Side-chain changes in a nanobody designed against thiazole synthase

Target, thiazole synthase: MDTWKVGPVELKSRLILGSGKYEDFGVMREAIAAAKAEVVTVSVRRVELKAPGHVGLLEALEGVRLLPNTAGARTAEEAVRLARLGRLLTGERWVKLEVIPDPTYLLPDPLETLKAAERLIEEDFLVLPYMGPDLVLAKRLAALGTATVMPLAAPIGSGWGVRTRALLELFAREKASLPPVVVDAGLGLPSHAAEVMELGLDAVLVNTAIAEAQDPPAMAEAFRLAVEAGRKAYLAGPMRPREAASPSSPVEGVPFTPTGPRPGRGPQ

Starting nanobody (both chains numbered sequentially): QLQLVESGGGLVQAGGSMRLSCAASGSVTNSLAGWHRQAPGKQRELVAAINRGATYYDDSVKGRFTISRDNTKNTVYLQMNSLKVEDTAVYYCARLVYEGGLRVYWGQGTQVTVSS

Backbone model:
């Protein structure tokens, strides 16, 4: 059965949705349904008392599992405080850990992320750390016991696609020694999500590309289909790219067959 | 399936005390309980919440309000002391239940009026 896990939580969907940037919670609910999403991230600050419309937000999120995030935290201390509040307000042990001190490009701080992750794991959180595509950092987070690692594909909200592909390929090669890999940020089109899934990584998280589409439910469905297609392609075992064309008809059995590499076969 | 019934509201003078109760009519496990309020012309806001002994209070009520829970009676309480006119609102009990997904249950609300 093709499922994946975040700690003890078993999931069928490999598409996680964010809840930000929607101005109409009815549209968000339709997008969640079209994506068949099981997990939706929610900022702890938006669940707090002072966020406008937080009751409507919670009602629009009925039927899915909430993943609180520490958006707005600039230090490990702030992130831990937000994570504790998120667990209280949502009842979830898991948390998307974001520690972002620089508002210009919204890049996560690796040292503060490690510090917060260690503290949260000691407090029995299932930690999903948002991070740069740094395999060394991922291995350190995995050694601490994080439930996933969440490398970025491109800057938050950019829609630029899988700009970190070469680095994400290293995550794919080392996947057996890592917790589940969830690629987050910068996925602007369904083809970008399919690309990530074709690498054999475990899931993607998408927010802006769906929430800011002209038709968010249709875009959510498109992302779902792309995630499914990419996962199926990975399991089917895709061909290796070649530098030269390969004829559709085999050349084996002709007199004097060349001794070069065979099409579609590698030393592995 | 779950019904929540609030009681204990009414009229009270500023500086007074009042205790709200919220009884759940069905079996509830793994739930967060909370009290919200809605003043005239304002949005509903979270006042206090409790989950497994950990508590949350809005800054405007911290030190004056206490949330507590009696699991044997399936009841959540909000003790409100040193009441201010600004605390006048309809108070709603809520339960957030996580069994395969979020389910939100609300009570019908009970009026609290603080007169000067």

All structures and effects described here are computational predictions, and none has been confirmed by experiment.

(1) With the starting nanobody as parent, Thr55 in CDR2, which grazes target Leu88, is changed to Ile. If this change is made, the target is predicted to find the nanobody a far looser partner. The mutant has no reliable bound pose, and the loss of so light a contact would not explain the result. The parent is kept.

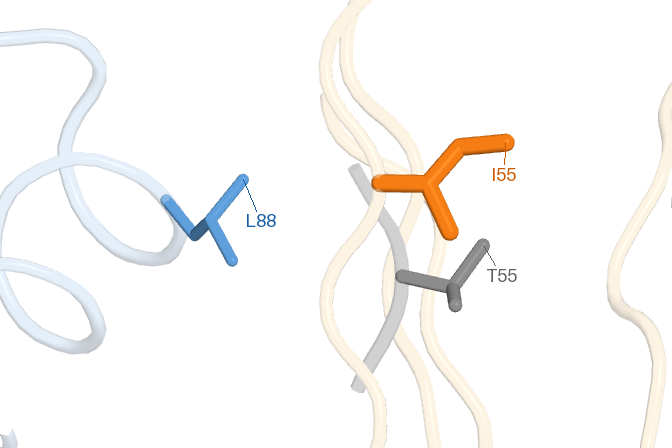
Binder Thr55 to Ile beside target Leu88, with the old side chain in gray, the new one in orange and the target in blue. Each close-up shows one of several predicted models, with close polar atoms joined by dashes; the text goes by what most predictions agree on, which may be fewer bonds.

(2) Leu32 in CDR1, which lies against target Leu88 and Leu89, is changed to Trp. In this binder, the change does not appreciably alter predicted binding. Trp32 retains contact with Leu89 and hydrogen-bonds to the Leu88 backbone, while binder Leu96 comes to rest on target Thr90. The position apparently has room for a large ring but gains little from it, and Leu32 stays.

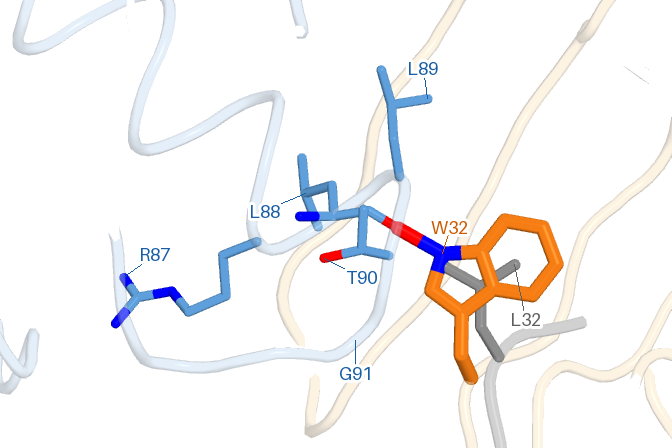
Binder Leu32 to Trp, with target residues Arg87 through Gly91.

(3) Ala49 in CDR2 and Val104 in CDR3 are both changed to Ile. Ala49 only just reaches target Leu88 and Leu89, whereas Val104 rests on target Glu62 and hydrogen-bonds to it through its own backbone. Predicted affinity after these changes stands far above that of the parent. Ile49 packs against Leu89, and Ile104 keeps both Glu62 interactions while extending to Leu58 and Glu59 in a target helix. Binder Leu32 also trades target Leu88 for Thr90. Longer aliphatic side chains probably fill space beside the target's leucines, although neither change can be credited alone. This mutant becomes the parent.

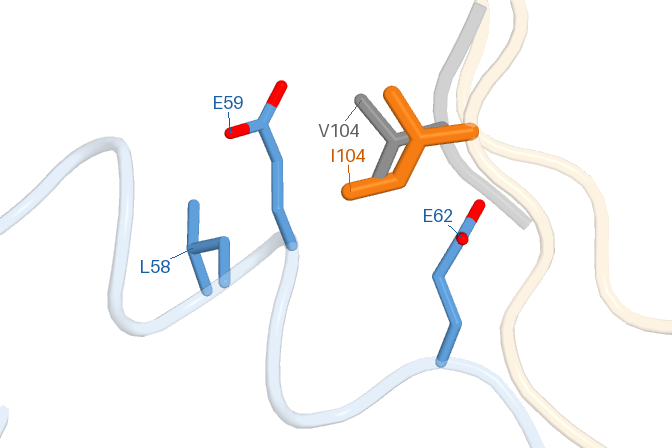
Binder Val104 to Ile, with target Leu58, Glu59 and Glu62.

(4) In CDR3, Gly101 is changed to Lys and Leu102 to Glu. Gly101 skims the target strand at Gly63, Val64 and Arg65. Leu102 forms backbone-to-backbone hydrogen bonds with Gly63 and Val64 and sits against target Leu61, Glu62 and Leu66. For this binder, the pair greatly hinders modelled binding. No dependable complex emerges. A carboxylate between two leucines and next to Glu62 is plausibly costly, but loss of the glycine may also contribute. Neither change is retained.

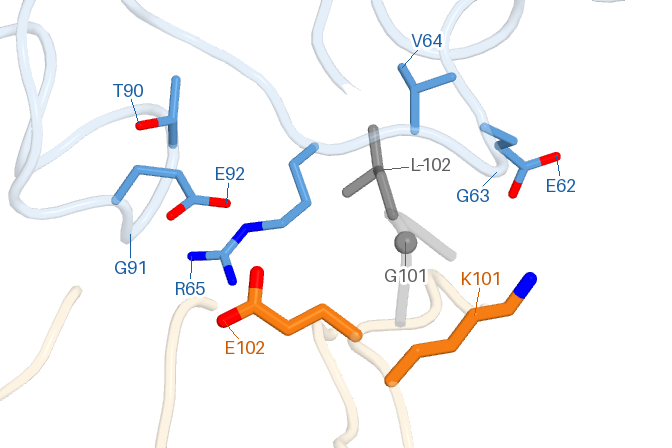
Binder Gly101 to Lys and Leu102 to Glu, overlaid on the parent's pose, with target Glu62 through Arg65 and Thr90 through Glu92.

(5) Leu96 in CDR3, in marginal contact with target Leu89, is changed to Ile. This seems to diminish predicted affinity. Ile96 makes no persistent contact with the target. Moving the side-chain branch closer to the backbone may draw it away from Leu89 or disturb the base of CDR3, even though size and hydrophobicity are conserved. Leu96 stays.

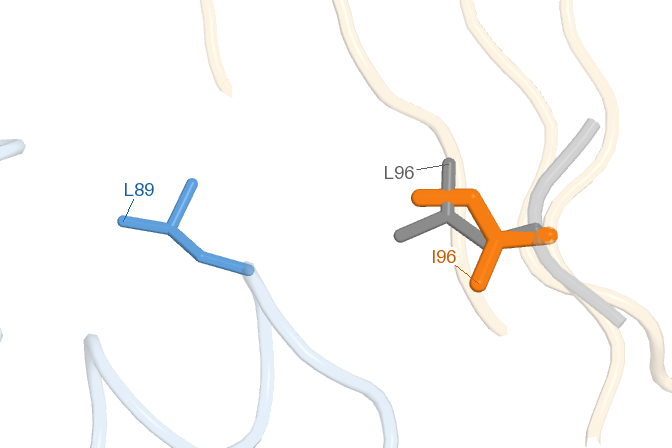
Binder Leu96 to Ile, with target Leu89.

(6) Arg103 in CDR3, which brushes target Glu62, is changed to His. The model indicates impaired binding to the target. His103 brushes Glu62 in much the same way, so the contacts offer no explanation. A mostly neutral histidine may lose a longer-range attraction to this acidic part of the target. The parent is kept.

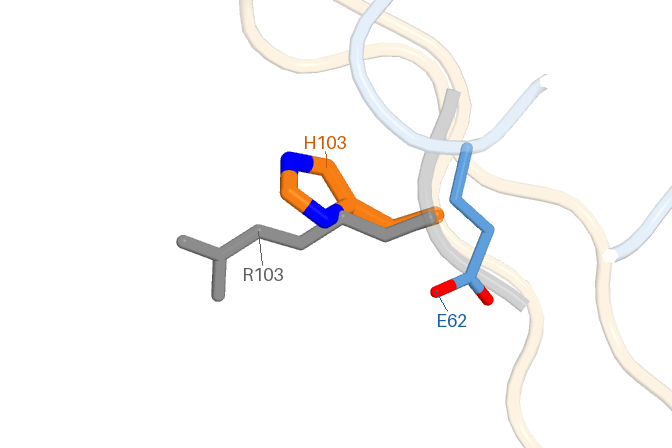
Binder Arg103 to His, with target Glu62.

(7) Leu32, now lying against target Leu89 and Thr90, is changed to Pro. With this change in place, the target is expected to find the nanobody a tighter partner. Pro32 keeps both contacts and adds target Gly91, just beyond the end of the helix. Elsewhere, binder Glu45 forms a salt bridge with target Lys50, binder Ile49 and Asn51 settle against target Leu88, and binder Tyr56 loses Leu89. A compact, conformationally restricted residue may let the nanobody seat better around the helix end. This mutant becomes the parent.

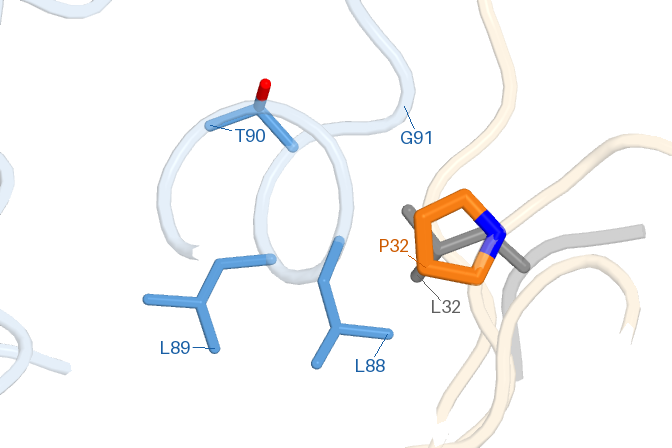
Binder Leu32 to Pro, with target Leu88, Leu89, Thr90 and Gly91.

(8) Gly101, in light contact with target Gly63 and Val64, is changed to Leu. In this binder, the change sharply reduces computed binding. Leu101 packs against both residues, so added contact is no guarantee of improvement. The CDR3 turn may need a backbone conformation that glycine adopts more readily than other residues. Gly101 is retained.

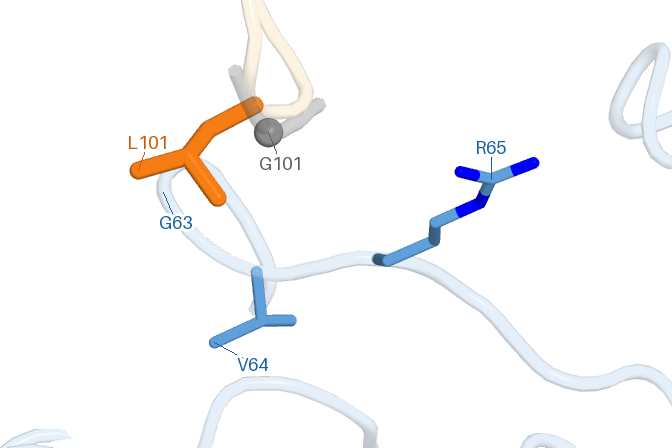
Binder Gly101 to Leu, with target Gly63, Val64 and Arg65.

(9) Pro32 is changed to Lys and Ile49 to Tyr. Pro32 covers target Leu89, Thr90 and Gly91, and Ile49 meets target Leu88 and Leu89. Predicted affinity after these changes falls far below that of the parent. The mutant cannot be placed on the target with confidence. A charge and a bulky ring could each disrupt the fit around the two leucines, and their effects cannot be separated. The parent is kept.

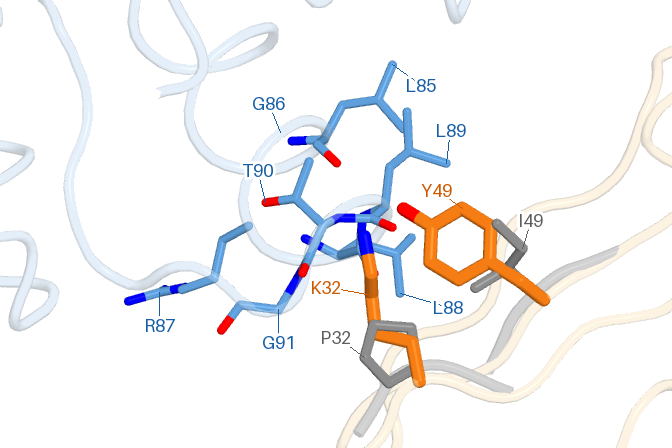
Binder Pro32 to Lys and Ile49 to Tyr, overlaid on the parent's pose, with target Leu85 through Gly91.

(10) Pro32, which rests on target Leu89, Thr90 and Gly91, is changed to Val. For this binder, the change is predicted to be roughly binding-neutral. Val32 makes only glancing contact with those residues and with target Leu88. This suggests that neither the proline ring nor its closer packing is essential, and that another compact nonpolar residue with limited backbone freedom can serve. With no clear gain, Pro32 stays.

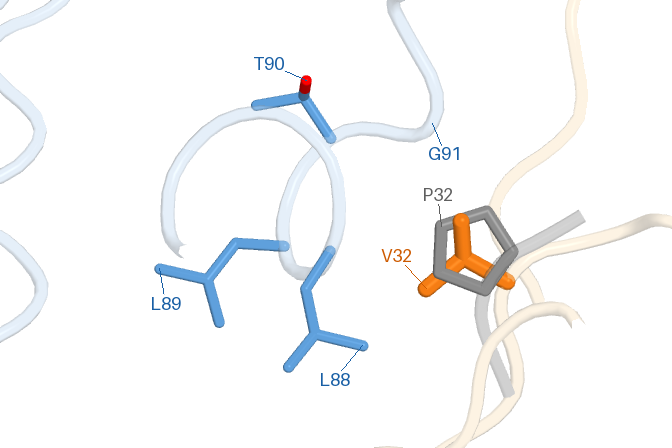
Binder Pro32 to Val, with target Leu88 through Gly91.

(11) Asn51 in CDR2 is changed to Leu, and Leu102 to Pro. Asn51 hydrogen-bonds to the backbone of target Arg87 and leans on Leu88. Leu102 pairs with the target strand at Gly63 and Val64 and contacts Leu61, Glu62 and Leu66. Together the changes seem to diminish modelled affinity severely. No reliable pose is obtained. Leucine lacks the side-chain amide of asparagine, and proline lacks the backbone NH used in strand pairing, so lost hydrogen bonds at either site could be responsible. Both changes are dropped.

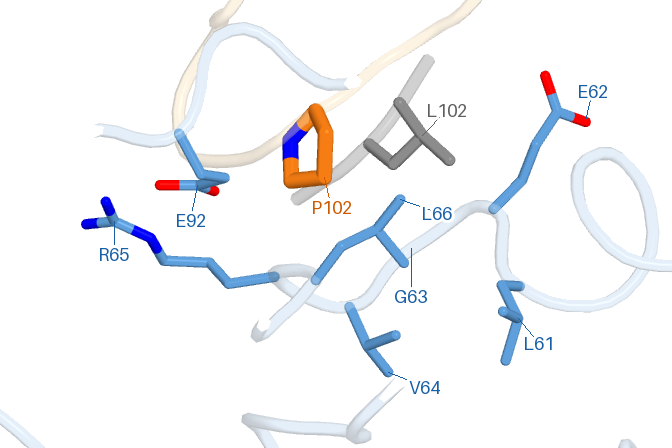
Binder Leu102 to Pro, overlaid on the parent's pose, with target Leu61 through Leu66 and Glu92.

(12) Asn51 is changed to Phe and Leu96 to Tyr. Asn51 engages the target's Arg87 backbone and Leu88, while Leu96 lightly touches target Leu89 and Thr90. The model indicates strongly impaired binding. The position of the mutant on the target is uncertain. Two aromatic rings may crowd the helix end, and Phe cannot reproduce the asparagine's side-chain hydrogen bonding, but neither change is tested alone. The parent is kept.

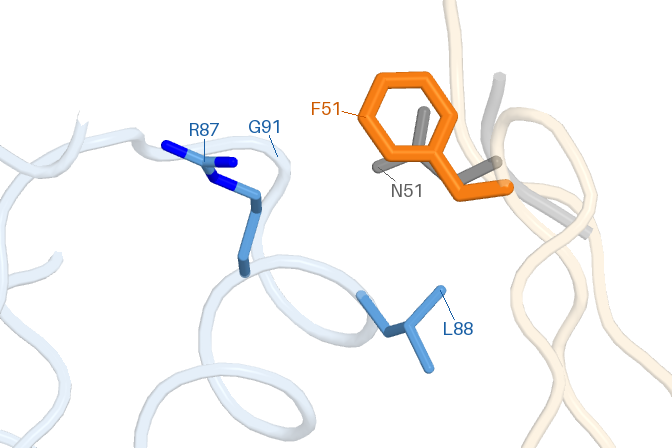
Binder Asn51 to Phe, with target Arg87, Leu88 and Gly91.

(13) Pro32 is changed to Gly and Leu102 to Tyr. Pro32 contacts target Leu89 through Gly91, and Leu102 contacts target Leu61, Glu62 and Leu66 while pairing with Gly63 and Val64. If both changes are introduced, the target is predicted to find the nanobody a much looser partner. Tyr102 preserves the leucine's interactions, but Gly32 has no stable contact. New contacts of binder Arg44, Glu45 and Tyr98 with target Val55, Lys50 and Glu92, respectively, do not compensate. Lost packing and added flexibility at position 32 are a plausible cause, although a cost from the larger Tyr102 cannot be excluded. Neither change is retained.

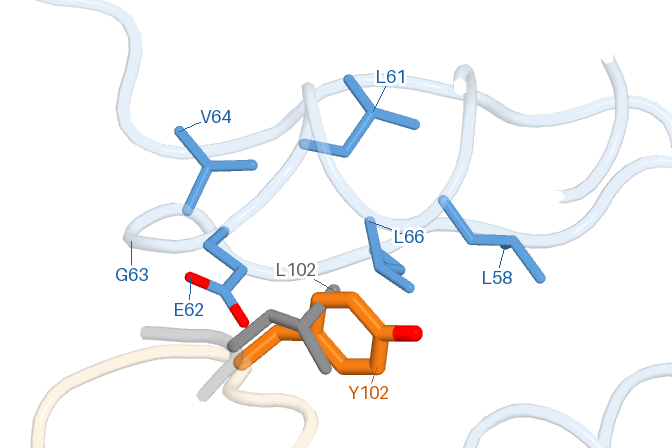
Binder Leu102 to Tyr, with target Leu58, Leu61 through Val64, and Leu66.

(14) Gly101, which grazes target Gly63 and Val64, is changed to Pro. In this binder, the change greatly reduces predicted binding. Pro101 sits against Gly63. Since both leucine and the more compact proline fare badly here, the loop probably depends on the conformational freedom of glycine or on its lack of a side chain. Gly101 stays.

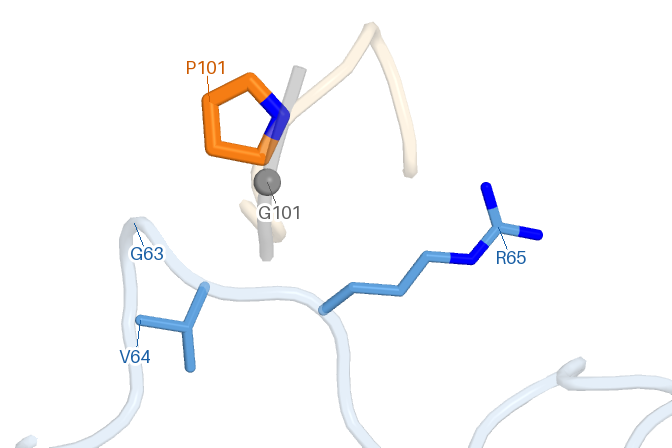
Binder Gly101 to Pro, with target Gly63, Val64 and Arg65.

(15) Pro32, seated on target Leu89, Thr90 and Gly91, is changed to Glu. Computed affinity after this change stands far below that of the parent. No trustworthy pose is found. Size alone is an unlikely cause, as Trp is tolerated in mutant 2, albeit on a different parent. More probably, a negative charge is poorly suited to a site beside leucines, helix-end carbonyls and target Glu92. The parent is kept.

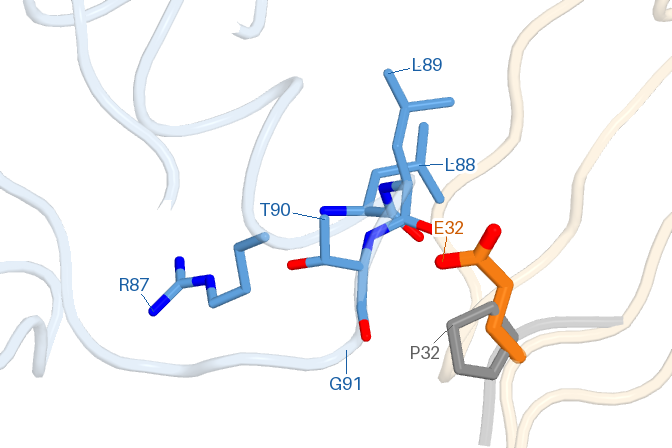
Binder Pro32 to Glu, overlaid on the parent's pose, with target Arg87 through Gly91.

(16) Ile104, which spans target Leu58, Glu59 and Glu62 and makes a backbone hydrogen bond to Glu62, is changed to His. For this binder, the change is predicted to hinder binding severely. His104 keeps the Leu58 and Glu62 interactions but no longer packs against Glu59, which gains a salt bridge to binder Arg44. Binder Tyr98 loses its hydrogen bond to the backbone of target Thr90. A flat, polar ring probably fits this surface less well than a branched aliphatic chain and may shift the wider interface. Ile104 is retained.

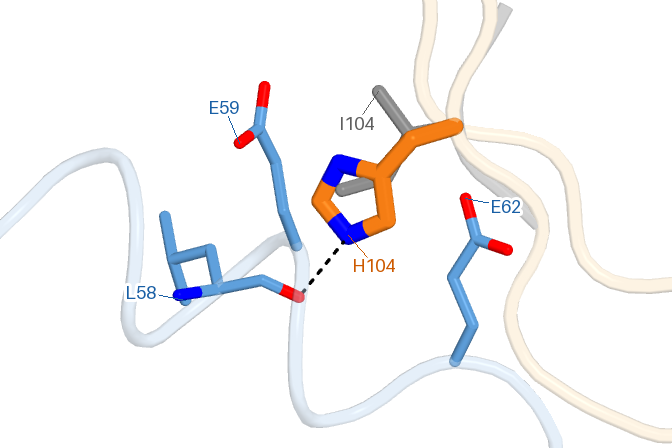
Binder Ile104 to His, with target Leu58, Glu59 and Glu62.

(17) Tyr56 in CDR2 is changed to Phe, and Tyr98 in CDR3 to Lys. Tyr56 lies across target Leu85 and Leu88, while Tyr98 hydrogen-bonds to the target's Thr90 backbone and rests on Glu92. The pair seems to diminish predicted affinity greatly. The mutant has no well-defined bound pose. Phe preserves the ring at position 56, so replacing Tyr98 is chemically the more drastic change, but either could account for the loss. Both are dropped.

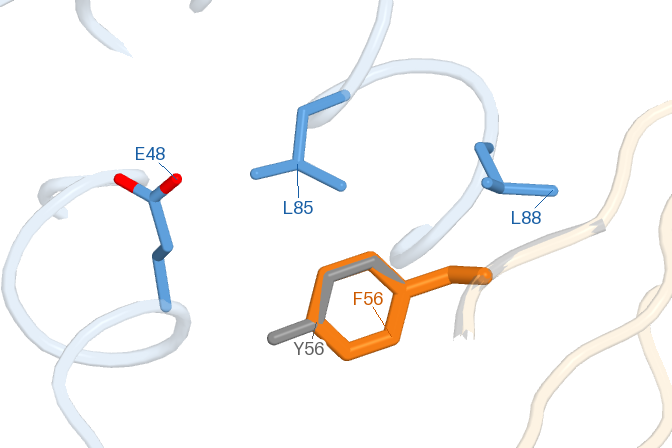
Binder Tyr56 to Phe, overlaid on the parent's pose, with target Glu48, Leu85 and Leu88.

The highest-ranked design is mutant 7, which carries Leu32 to Pro, Ala49 to Ile and Val104 to Ile. Its complex is modelled with confidence, and its predicted binding is far better than that of the starting nanobody.

Final sequence: QLQLVESGGGLVQAGGSMRLSCAASGSVTNSPAGWHRQAPGKQRELVAIINRGATYYDDSVKGRFTISRDNTKNTVYLQMNSLKVEDTAVYYCARLVYEGGLRIYWGQGTQVTVSS

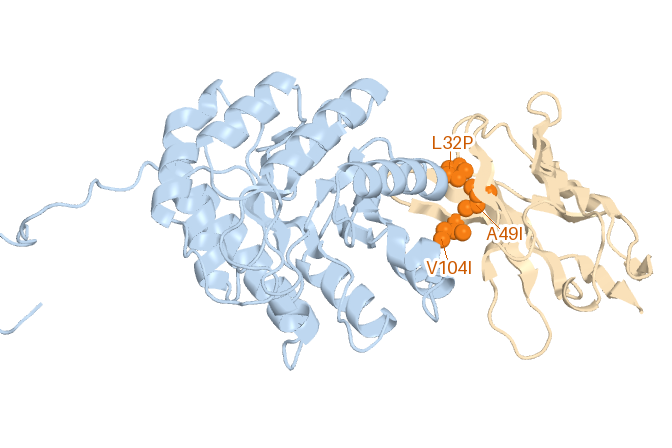
The final complex, with the target in pale blue, the binder in pale orange and the side chains that differ from the start as orange spheres.

The predictions favor a binder that covers two leucine-rich patches of the target. At the first, Leu85 through Glu92, they favor a compact nonpolar residue, Pro or Val, at binder position 32. In the best design, binder Ile49, Ala54 and Tyr56 cover the leucines of this patch, while Asn51 and Tyr98 hydrogen-bond to its backbone. At the second, target Val55 through Leu66, the favored arrangement has an aliphatic Ile at binder position 104, Leu102 paired with the target strand, and Gly at 101. Leu is also preferred to Ile at binder position 96, and Arg to His at 103. Further contacts, not varied here, join binder Trp106 to target Val55 and Glu59, binder Gln43 to target Gly53, and binder Glu45 and Asp58 to target Lys50.

In the binder, the predictions strongly disfavor Glu at 32, Ile at 55, Leu or Pro at 101 and His at 104. Aromatic rings at 49, 51 and 96, Lys or Gly at 32, and replacements of Tyr56, Tyr98 or Leu102 are also suspect, although that evidence comes only from paired changes. Even residues that scarcely touch the target, such as binder Thr55 and Gly101, are predicted to be costly to replace.